Side-chain variants of a minibinder against a nuclear transport factor 2 family protein

The site on this nuclear transport factor 2 family protein posed a mixed chemical problem. It presented a strand with backbone groups available for hydrogen bonding, beside a helix, and both carried aromatic and acidic side chains. A binder had to cover nonpolar surface while accommodating charges that are costly to remove from water.

Target sequence: MPQTNPAATPTAAAERLAAIEDIKQLKARYFRLMDTKDWTAMREVFTDDARMDIDGFASDGGDAIIAFMSEVLAPLRTVHHGHMPEITLTSGDRATGVWAMFDYVQFPSDGLPRGFHGYGHYHDEYRVERGAWRIASTRVARLRIDPLAGGLPDGAPA

Starting binder, 66 residues: MRRMEFEADGIRVRLEGPRLTVEILKDGTDKWLRFTINLGPQVERMTDDELREKVMRKVRRADRFR

Structure prediction before any mutation:
């Protein structure tokens, strides 16, 4: 028989895979809820003490995150994707994730669309809180921004 | 190190070097929303007026989130 440490047993391996799948579905809900602007449901995606850092402006706590997202994204049309996650379980109730990132962000305009496509990575931390995996920390690391045909609006990421 | 601290009208502001913390009392609640902004090392070379304007611009941005 091969070694029988807890990480190698069938039950332990299945539990790890289930946690990883739960985190993938959590992040999928994050993207869908953000793009559909369902802020009530989005609040449950985050831990109460979660932190979100966008371009050096950090929101500290789930309530602050929702206040920031709902105000900033209200006039925008967005599509956010994350791909190819590298998820590491650091304990039974904690994990990290790095995701390839794509976003489409369109600002109000009278003519050609203003906004951008963005590319980079999400650097996330996850924690179990009240029986469910949630995002405890998320940070976007930008690699590239391509303006839409109408150009970048004032205050867009450079 | 530059420092600034004040509280008025449901807004708390604290600057410690390049780190700015703004807390906003959420309308209709007893909850404070906290935002942290890194102003960068340039704050040490700004005039008092430049620094105050930079800080107040961030405070006004955060105030929109009430």

All structures and binding effects described here were computed, and none were measured.

The binder's fourth strand paired with target residues Gly56 to Asp60, while its second helix lay against target Phe57 and the target helix. Each round altered the template, meaning the best design so far. Substituted residues always belong to the binder, and their contact partners to the target.

Round 1 tested p.Arg34His on the fourth strand, where arginine met target Asp60 through a backbone hydrogen bond, packing and a salt bridge. With histidine, the binder was expected to bind far less tightly. The backbone bond and packing survived, but the salt bridge did not. A shorter, mostly neutral side chain probably made a poor partner for the carboxylate.

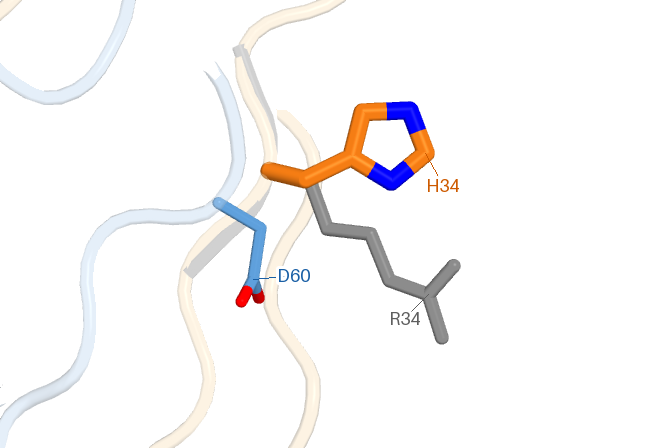
The p.Arg34His substitution beside target Asp60, with the old side chain in gray, the new one in orange and the target in blue. Dashes in these pictures mark polar contacts in a single prediction; the text goes by what most predictions agree on, which may be fewer bonds.

Round 2 combined p.Arg34Glu, p.Phe35Ala, p.Ile37Glu and p.Arg61Met. Arg34 had paired with target Asp60, Phe35 had rested on target Phe57, Ser59 and Ala64, and both Ile37 and the helical Arg61 had touched Phe57. Given these substitutions, the model expected greatly diminished binding. No reliable bound arrangement emerged. Adding acids near an acidic surface and removing a ring were plausible causes, though their effects could not be separated.

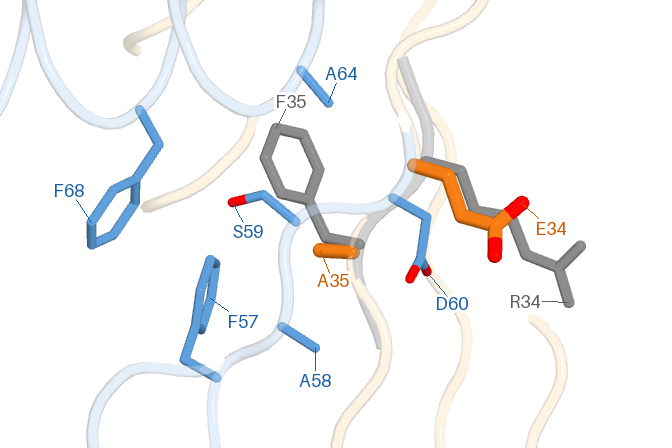
The p.Phe35Ala and p.Arg34Glu substitutions, overlaid on the template's pose, with target Phe57, Asp60 and Ala64.

Round 3 made p.Leu33Lys on the fourth strand, where leucine lay against Asp63 and Ala64 of the target helix. The lysine form was predicted to perform far worse than the template. It could not be placed with confidence, despite the nearby acid, suggesting that nonpolar packing mattered more here than complementary charge.

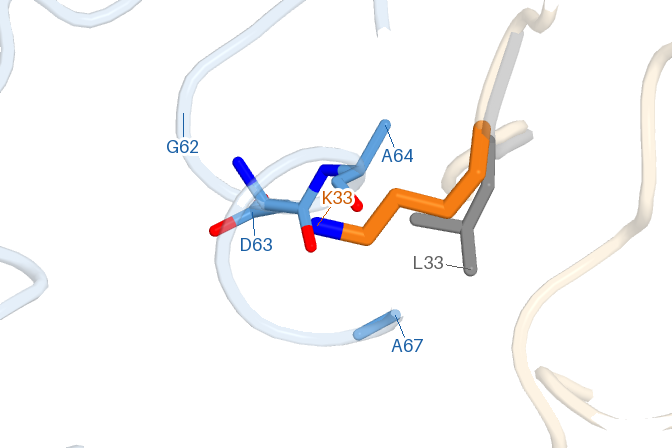
The p.Leu33Lys substitution, overlaid on the template's pose, with target Asp63, Ala64 and Ala67.

Round 4 introduced p.Lys31Ala, p.Phe35Ile, p.Arg61Ser and p.Arg64Asn. Lys31, in a loop, had formed a salt bridge with target Asp63, as had the helical Arg64 with target Glu71, while Phe35 and Arg61 had contacted target Phe57. With this set, the binder was expected to bind much less tightly. Its position was uncertain. Losing positive charges and aromatic surface together may have weakened several parts of the interface.

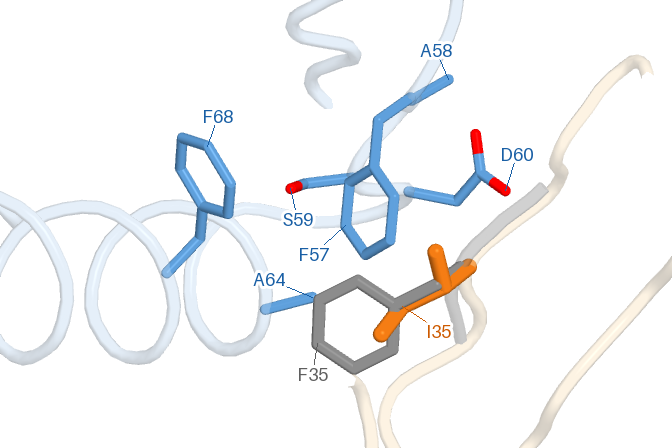
The p.Phe35Ile substitution, overlaid on the template's pose, with target Phe57, Ser59 and Ala64.

Round 5 tested p.Ile37Asn at a strand position that leaned on target Phe57. Given asparagine, the model expected sharply diminished binding. The new residue still reached Phe57, so a missing contact did not explain the result. A polar amide was presumably a poorer neighbor for the ring than a branched hydrocarbon, and asparagine also favors strands less.

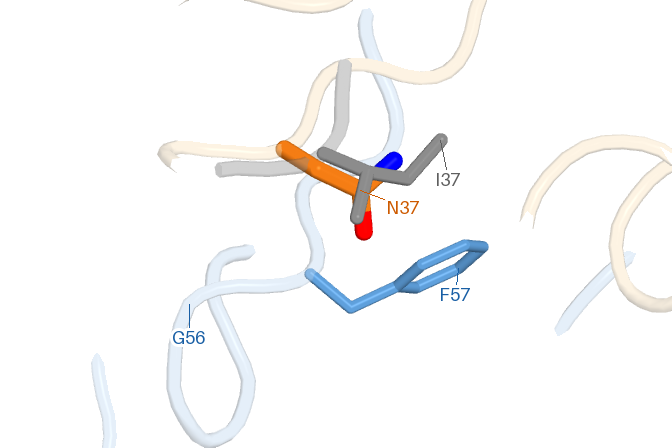
The p.Ile37Asn substitution with target Gly56 and Phe57.

Round 6 brought together p.Lys31Arg, p.Arg34Ile, p.Phe35Arg and p.Phe65Ile. Lys31 and Arg34 had paired with target Asp63 and Asp60, and Phe35 had touched target Phe57, Ser59 and Ala64. The helical Phe65 had covered target Phe57, Ala67, Phe68, Glu71 and Val72. This form performed far worse than the template in the prediction. Its contacts could not be assigned reliably, but replacing both rings, one with a charge, probably disrupted the nonpolar packing.

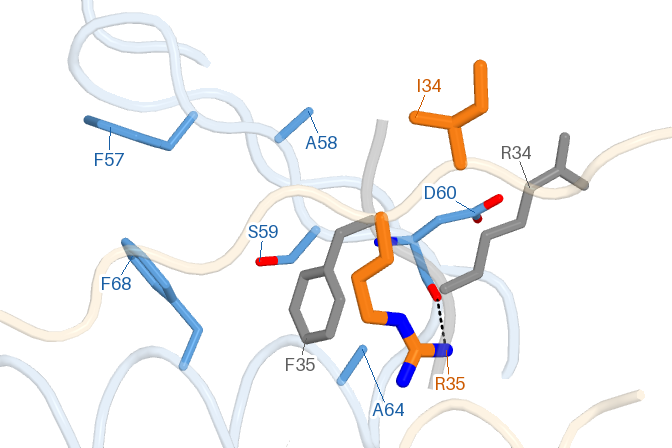
The p.Phe35Arg and p.Arg34Ile substitutions with target Phe57, Asp60 and Ala64.

Round 7 made p.Arg64Val, replacing the salt-bridge partner of target Glu71. With valine, the binder was expected to bind far less tightly. Valine only grazed Glu71. It probably lacked the reach and charge suited to this position, and its branching near the backbone is also unfavorable in helices.

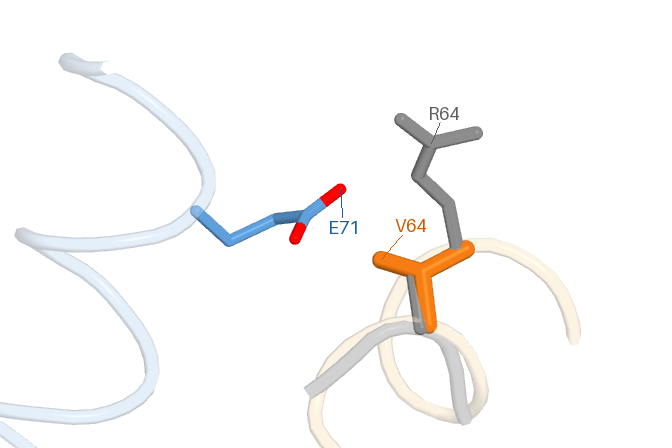
The p.Arg64Val substitution with target Glu71.

Round 8 combined p.Arg34Asn, p.Phe35Ser, p.Ile37Thr and p.Phe65His. Arg34 had engaged target Asp60, and the other residues had all packed around target Phe57. Given these changes, the model expected severely diminished binding. It found no dependable complex. A more polar surface facing Phe57 and the loss of charge facing Asp60 could both have contributed.

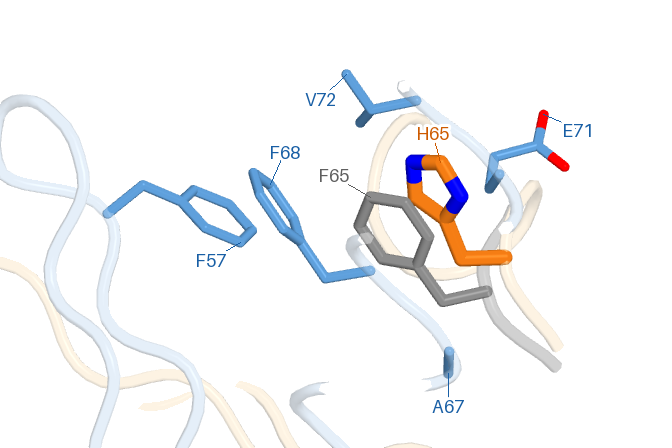
The p.Phe65His substitution, overlaid on the template's pose, with target Phe57, Phe68 and Glu71.

Round 9 introduced p.Glu23Asp, p.Trp32Phe, p.Leu33Arg and p.Thr36Val. Glu23 and Trp32, on the third and fourth strands, had made no persistent target contact. Leu33 had touched target Asp63 and Ala64, while Thr36 had hydrogen-bonded to target Asp60 and, backbone to backbone, to Ala58. This form was predicted to perform much worse than the template, and its placement was unresolved. The charge at position 33 recalled round 3, although the other substitutions might also have mattered.

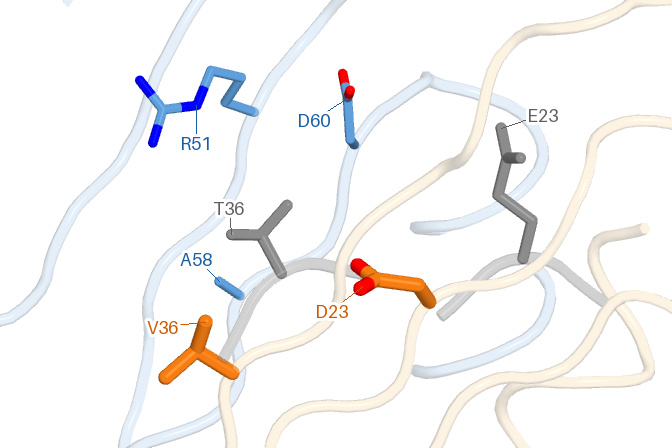
The p.Thr36Val and p.Glu23Asp substitutions with target Arg51, Ala58 and Asp60.

Round 10 tested p.Leu33Gln, again replacing the leucine against target Asp63 and Ala64. With glutamine, the binder was expected to bind much less tightly. No convincing bound position was found. Since a neutral amide fared poorly just as lysine had, loss of hydrophobic character was the likely common cause.

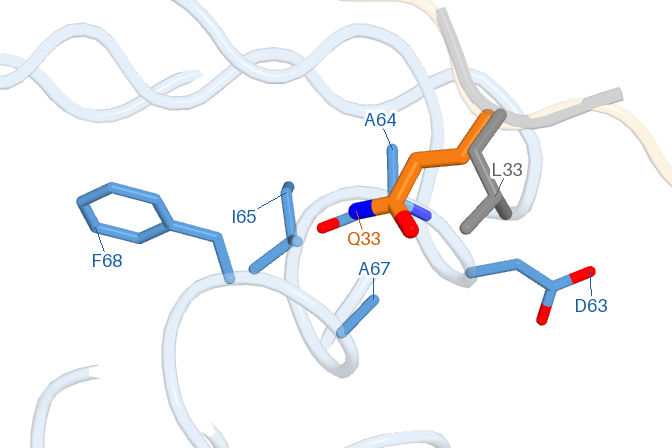
The p.Leu33Gln substitution, overlaid on the template's pose, with target Asp63, Ala64 and Ala67.

Round 11 made p.Phe35Tyr, at the strand position whose ring lay on target Phe57, Ser59 and Ala64. Given tyrosine, the model expected improved binding, and this variant became the template. Tyr35 kept those contacts and added a hydrogen bond to the backbone of target Ala64. The hydroxyl apparently found a polar partner without sacrificing the ring's packing.

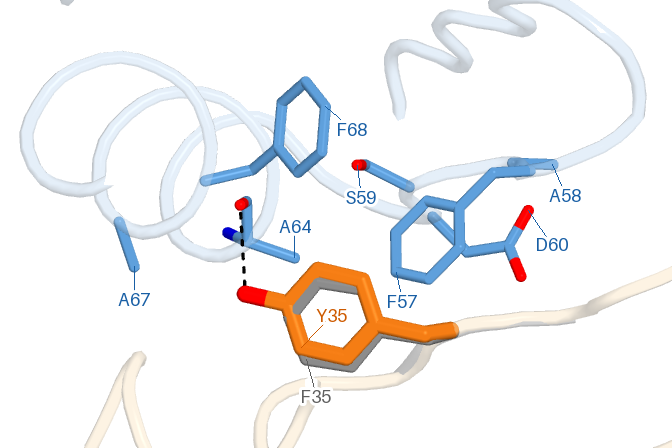
The p.Phe35Tyr substitution with target Phe57, Ser59 and Ala64.

Round 12 combined p.Lys31Glu, p.Leu33Phe, p.Arg34Met and p.Ile37Lys. Lys31 had paired with target Asp63, Leu33 had touched Asp63 and Ala64, and Ile37 had met Phe57. In this template, Arg34 had its backbone bond and packing with target Asp60 but no salt bridge. The new form was predicted to perform far worse than the template. It lacked a trustworthy pose, perhaps reflecting repulsion near Asp63, crowding at binder position 33 or a charge beside Phe57.

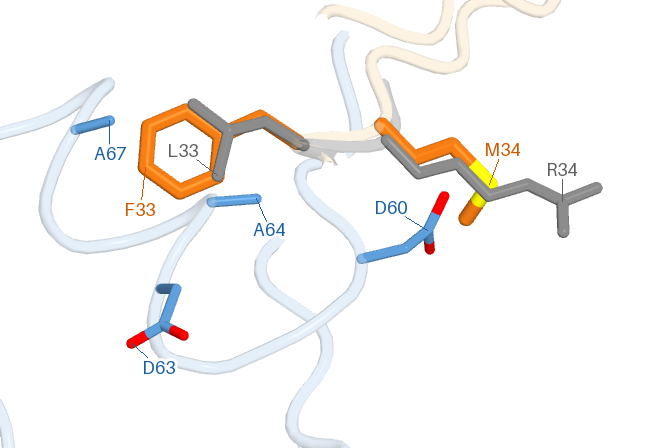
The p.Leu33Phe and p.Arg34Met substitutions, overlaid on the template's pose, with target Asp60, Asp63 and Ala64.

Round 13 introduced p.Ile11Leu, p.Ile24Val, p.Thr36Tyr and p.Arg61Met. The isoleucines, on the second and third strands, had no lasting target contact. Thr36 had hydrogen-bonded to target Ala58 and Asp60, and Arg61 had lain against target Phe57. With this set, the binder was expected to bind more tightly, and all four substitutions entered the template.

Tyr36 kept the backbone bond to Ala58 and packed against Asp60 in place of hydrogen bonding to it, while binder Arg34 regained its salt bridge to Asp60. Met61 maintained the contact with Phe57. Broader packing along the strand and an uncharged neighbor for Phe57 may have helped, but no substitution could be credited alone.

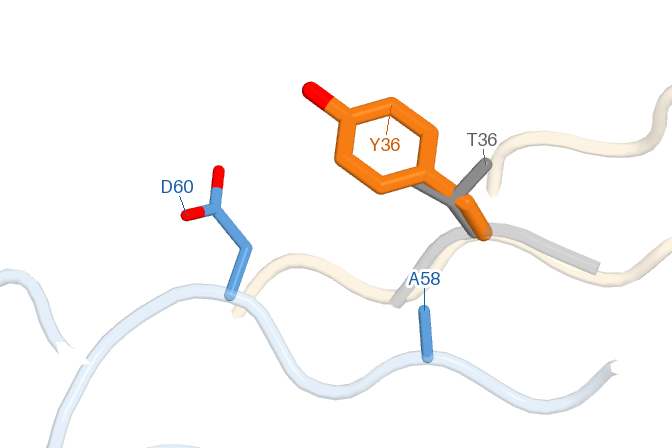
The p.Thr36Tyr substitution with target Ala58 and Asp60.

Round 14 tested p.Lys31Ser in the loop, where lysine now only brushed target Asp63. Given serine, the model expected greatly diminished binding. Serine made no stable target contact, but so small a change in contacts did not explain the result. Longer-range attraction to the acidic surface or an effect on loop shape remained possible.

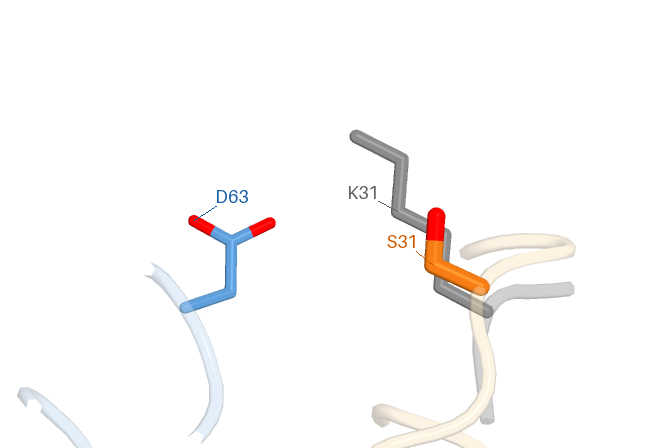
The p.Lys31Ser substitution with target Asp63.

Round 15 combined p.Leu33His, p.Arg34Val, p.Asn38Tyr and p.Phe65His. Leu33 had touched target Asp63 and Ala64, Arg34 had paired with Asp60, Asn38 had shared a backbone hydrogen bond with Gly56, and Phe65 had covered Phe57, Ala67, Phe68 and Glu71. This form was predicted to perform far worse than the template. Its binding geometry was uncertain. Polar rings at nonpolar positions and removal of the charge facing Asp60 were plausible contributors.

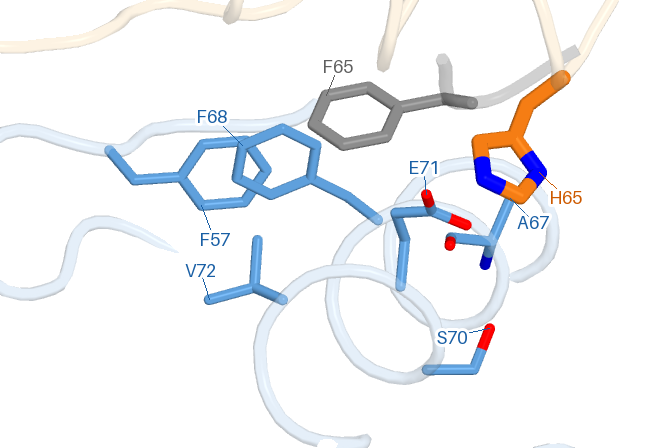
The p.Phe65His substitution with target Phe57, Ala67, Phe68 and Glu71.

Round 16 made p.Arg64Lys in the second helix, where arginine both packed against target Glu71 and formed a salt bridge with it. With lysine, the binder was expected to bind about as tightly, and the template was retained. Lysine kept the packing without the salt bridge, and binder Tyr36 gained a hydrogen bond to target Asp60. Taken with the valine result, this suggested that a long, positive side chain sufficed, although the new bond may have offset a loss.

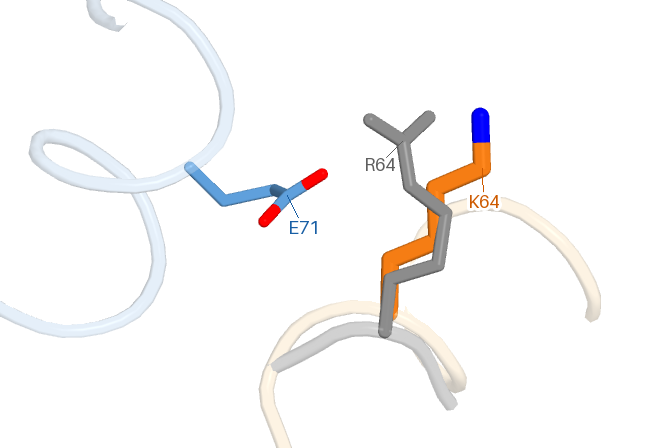
The p.Arg64Lys substitution with target Glu71.

The highest-ranked variant was that of round 13, carrying p.Ile11Leu, p.Ile24Val, p.Phe35Tyr, p.Thr36Tyr and p.Arg61Met. It was predicted to bind far better than the starting design, and its interface was modelled with confidence.

Final sequence: MRRMEFEADGLRVRLEGPRLTVEVLKDGTDKWLRYYINLGPQVERMTDDELREKVMRKVRMADRFR

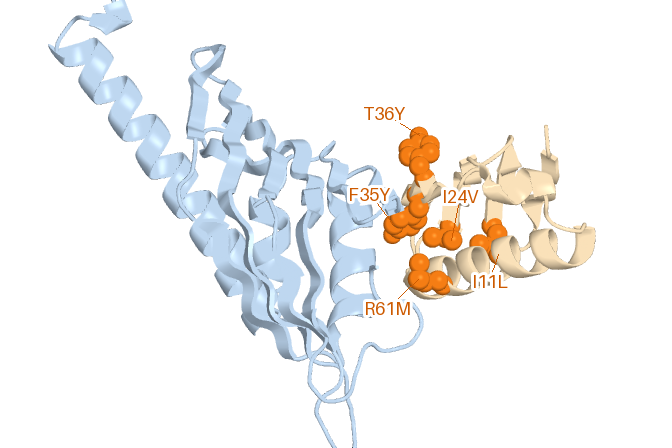
The whole final complex, with the target in pale blue, the binder in pale orange and side chains that differ from the start as orange spheres.

Overall, the predictions favored a binder strand whose backbone at positions 34, 36 and 38 paired with target Asp60, Ala58 and Gly56. Along it, they favored leucine at 33 against the target helix, isoleucine at 37 against target Phe57, and tyrosine at 35 for both packing and hydrogen bonding. Binder Tyr36, Met61 and Phe65 completed the preferred surface, although those positions were only ever changed alongside others.

Toward the target's acids, the predictions favored long, positive side chains: lysine at 31 near Asp63, arginine at 34 facing Asp60, and arginine or lysine at 64 beside Glu71. They disfavored shorter, neutral replacements at those positions, polar or charged residues at 33 and 37, and combinations that stripped nonpolar rings from around target Phe57.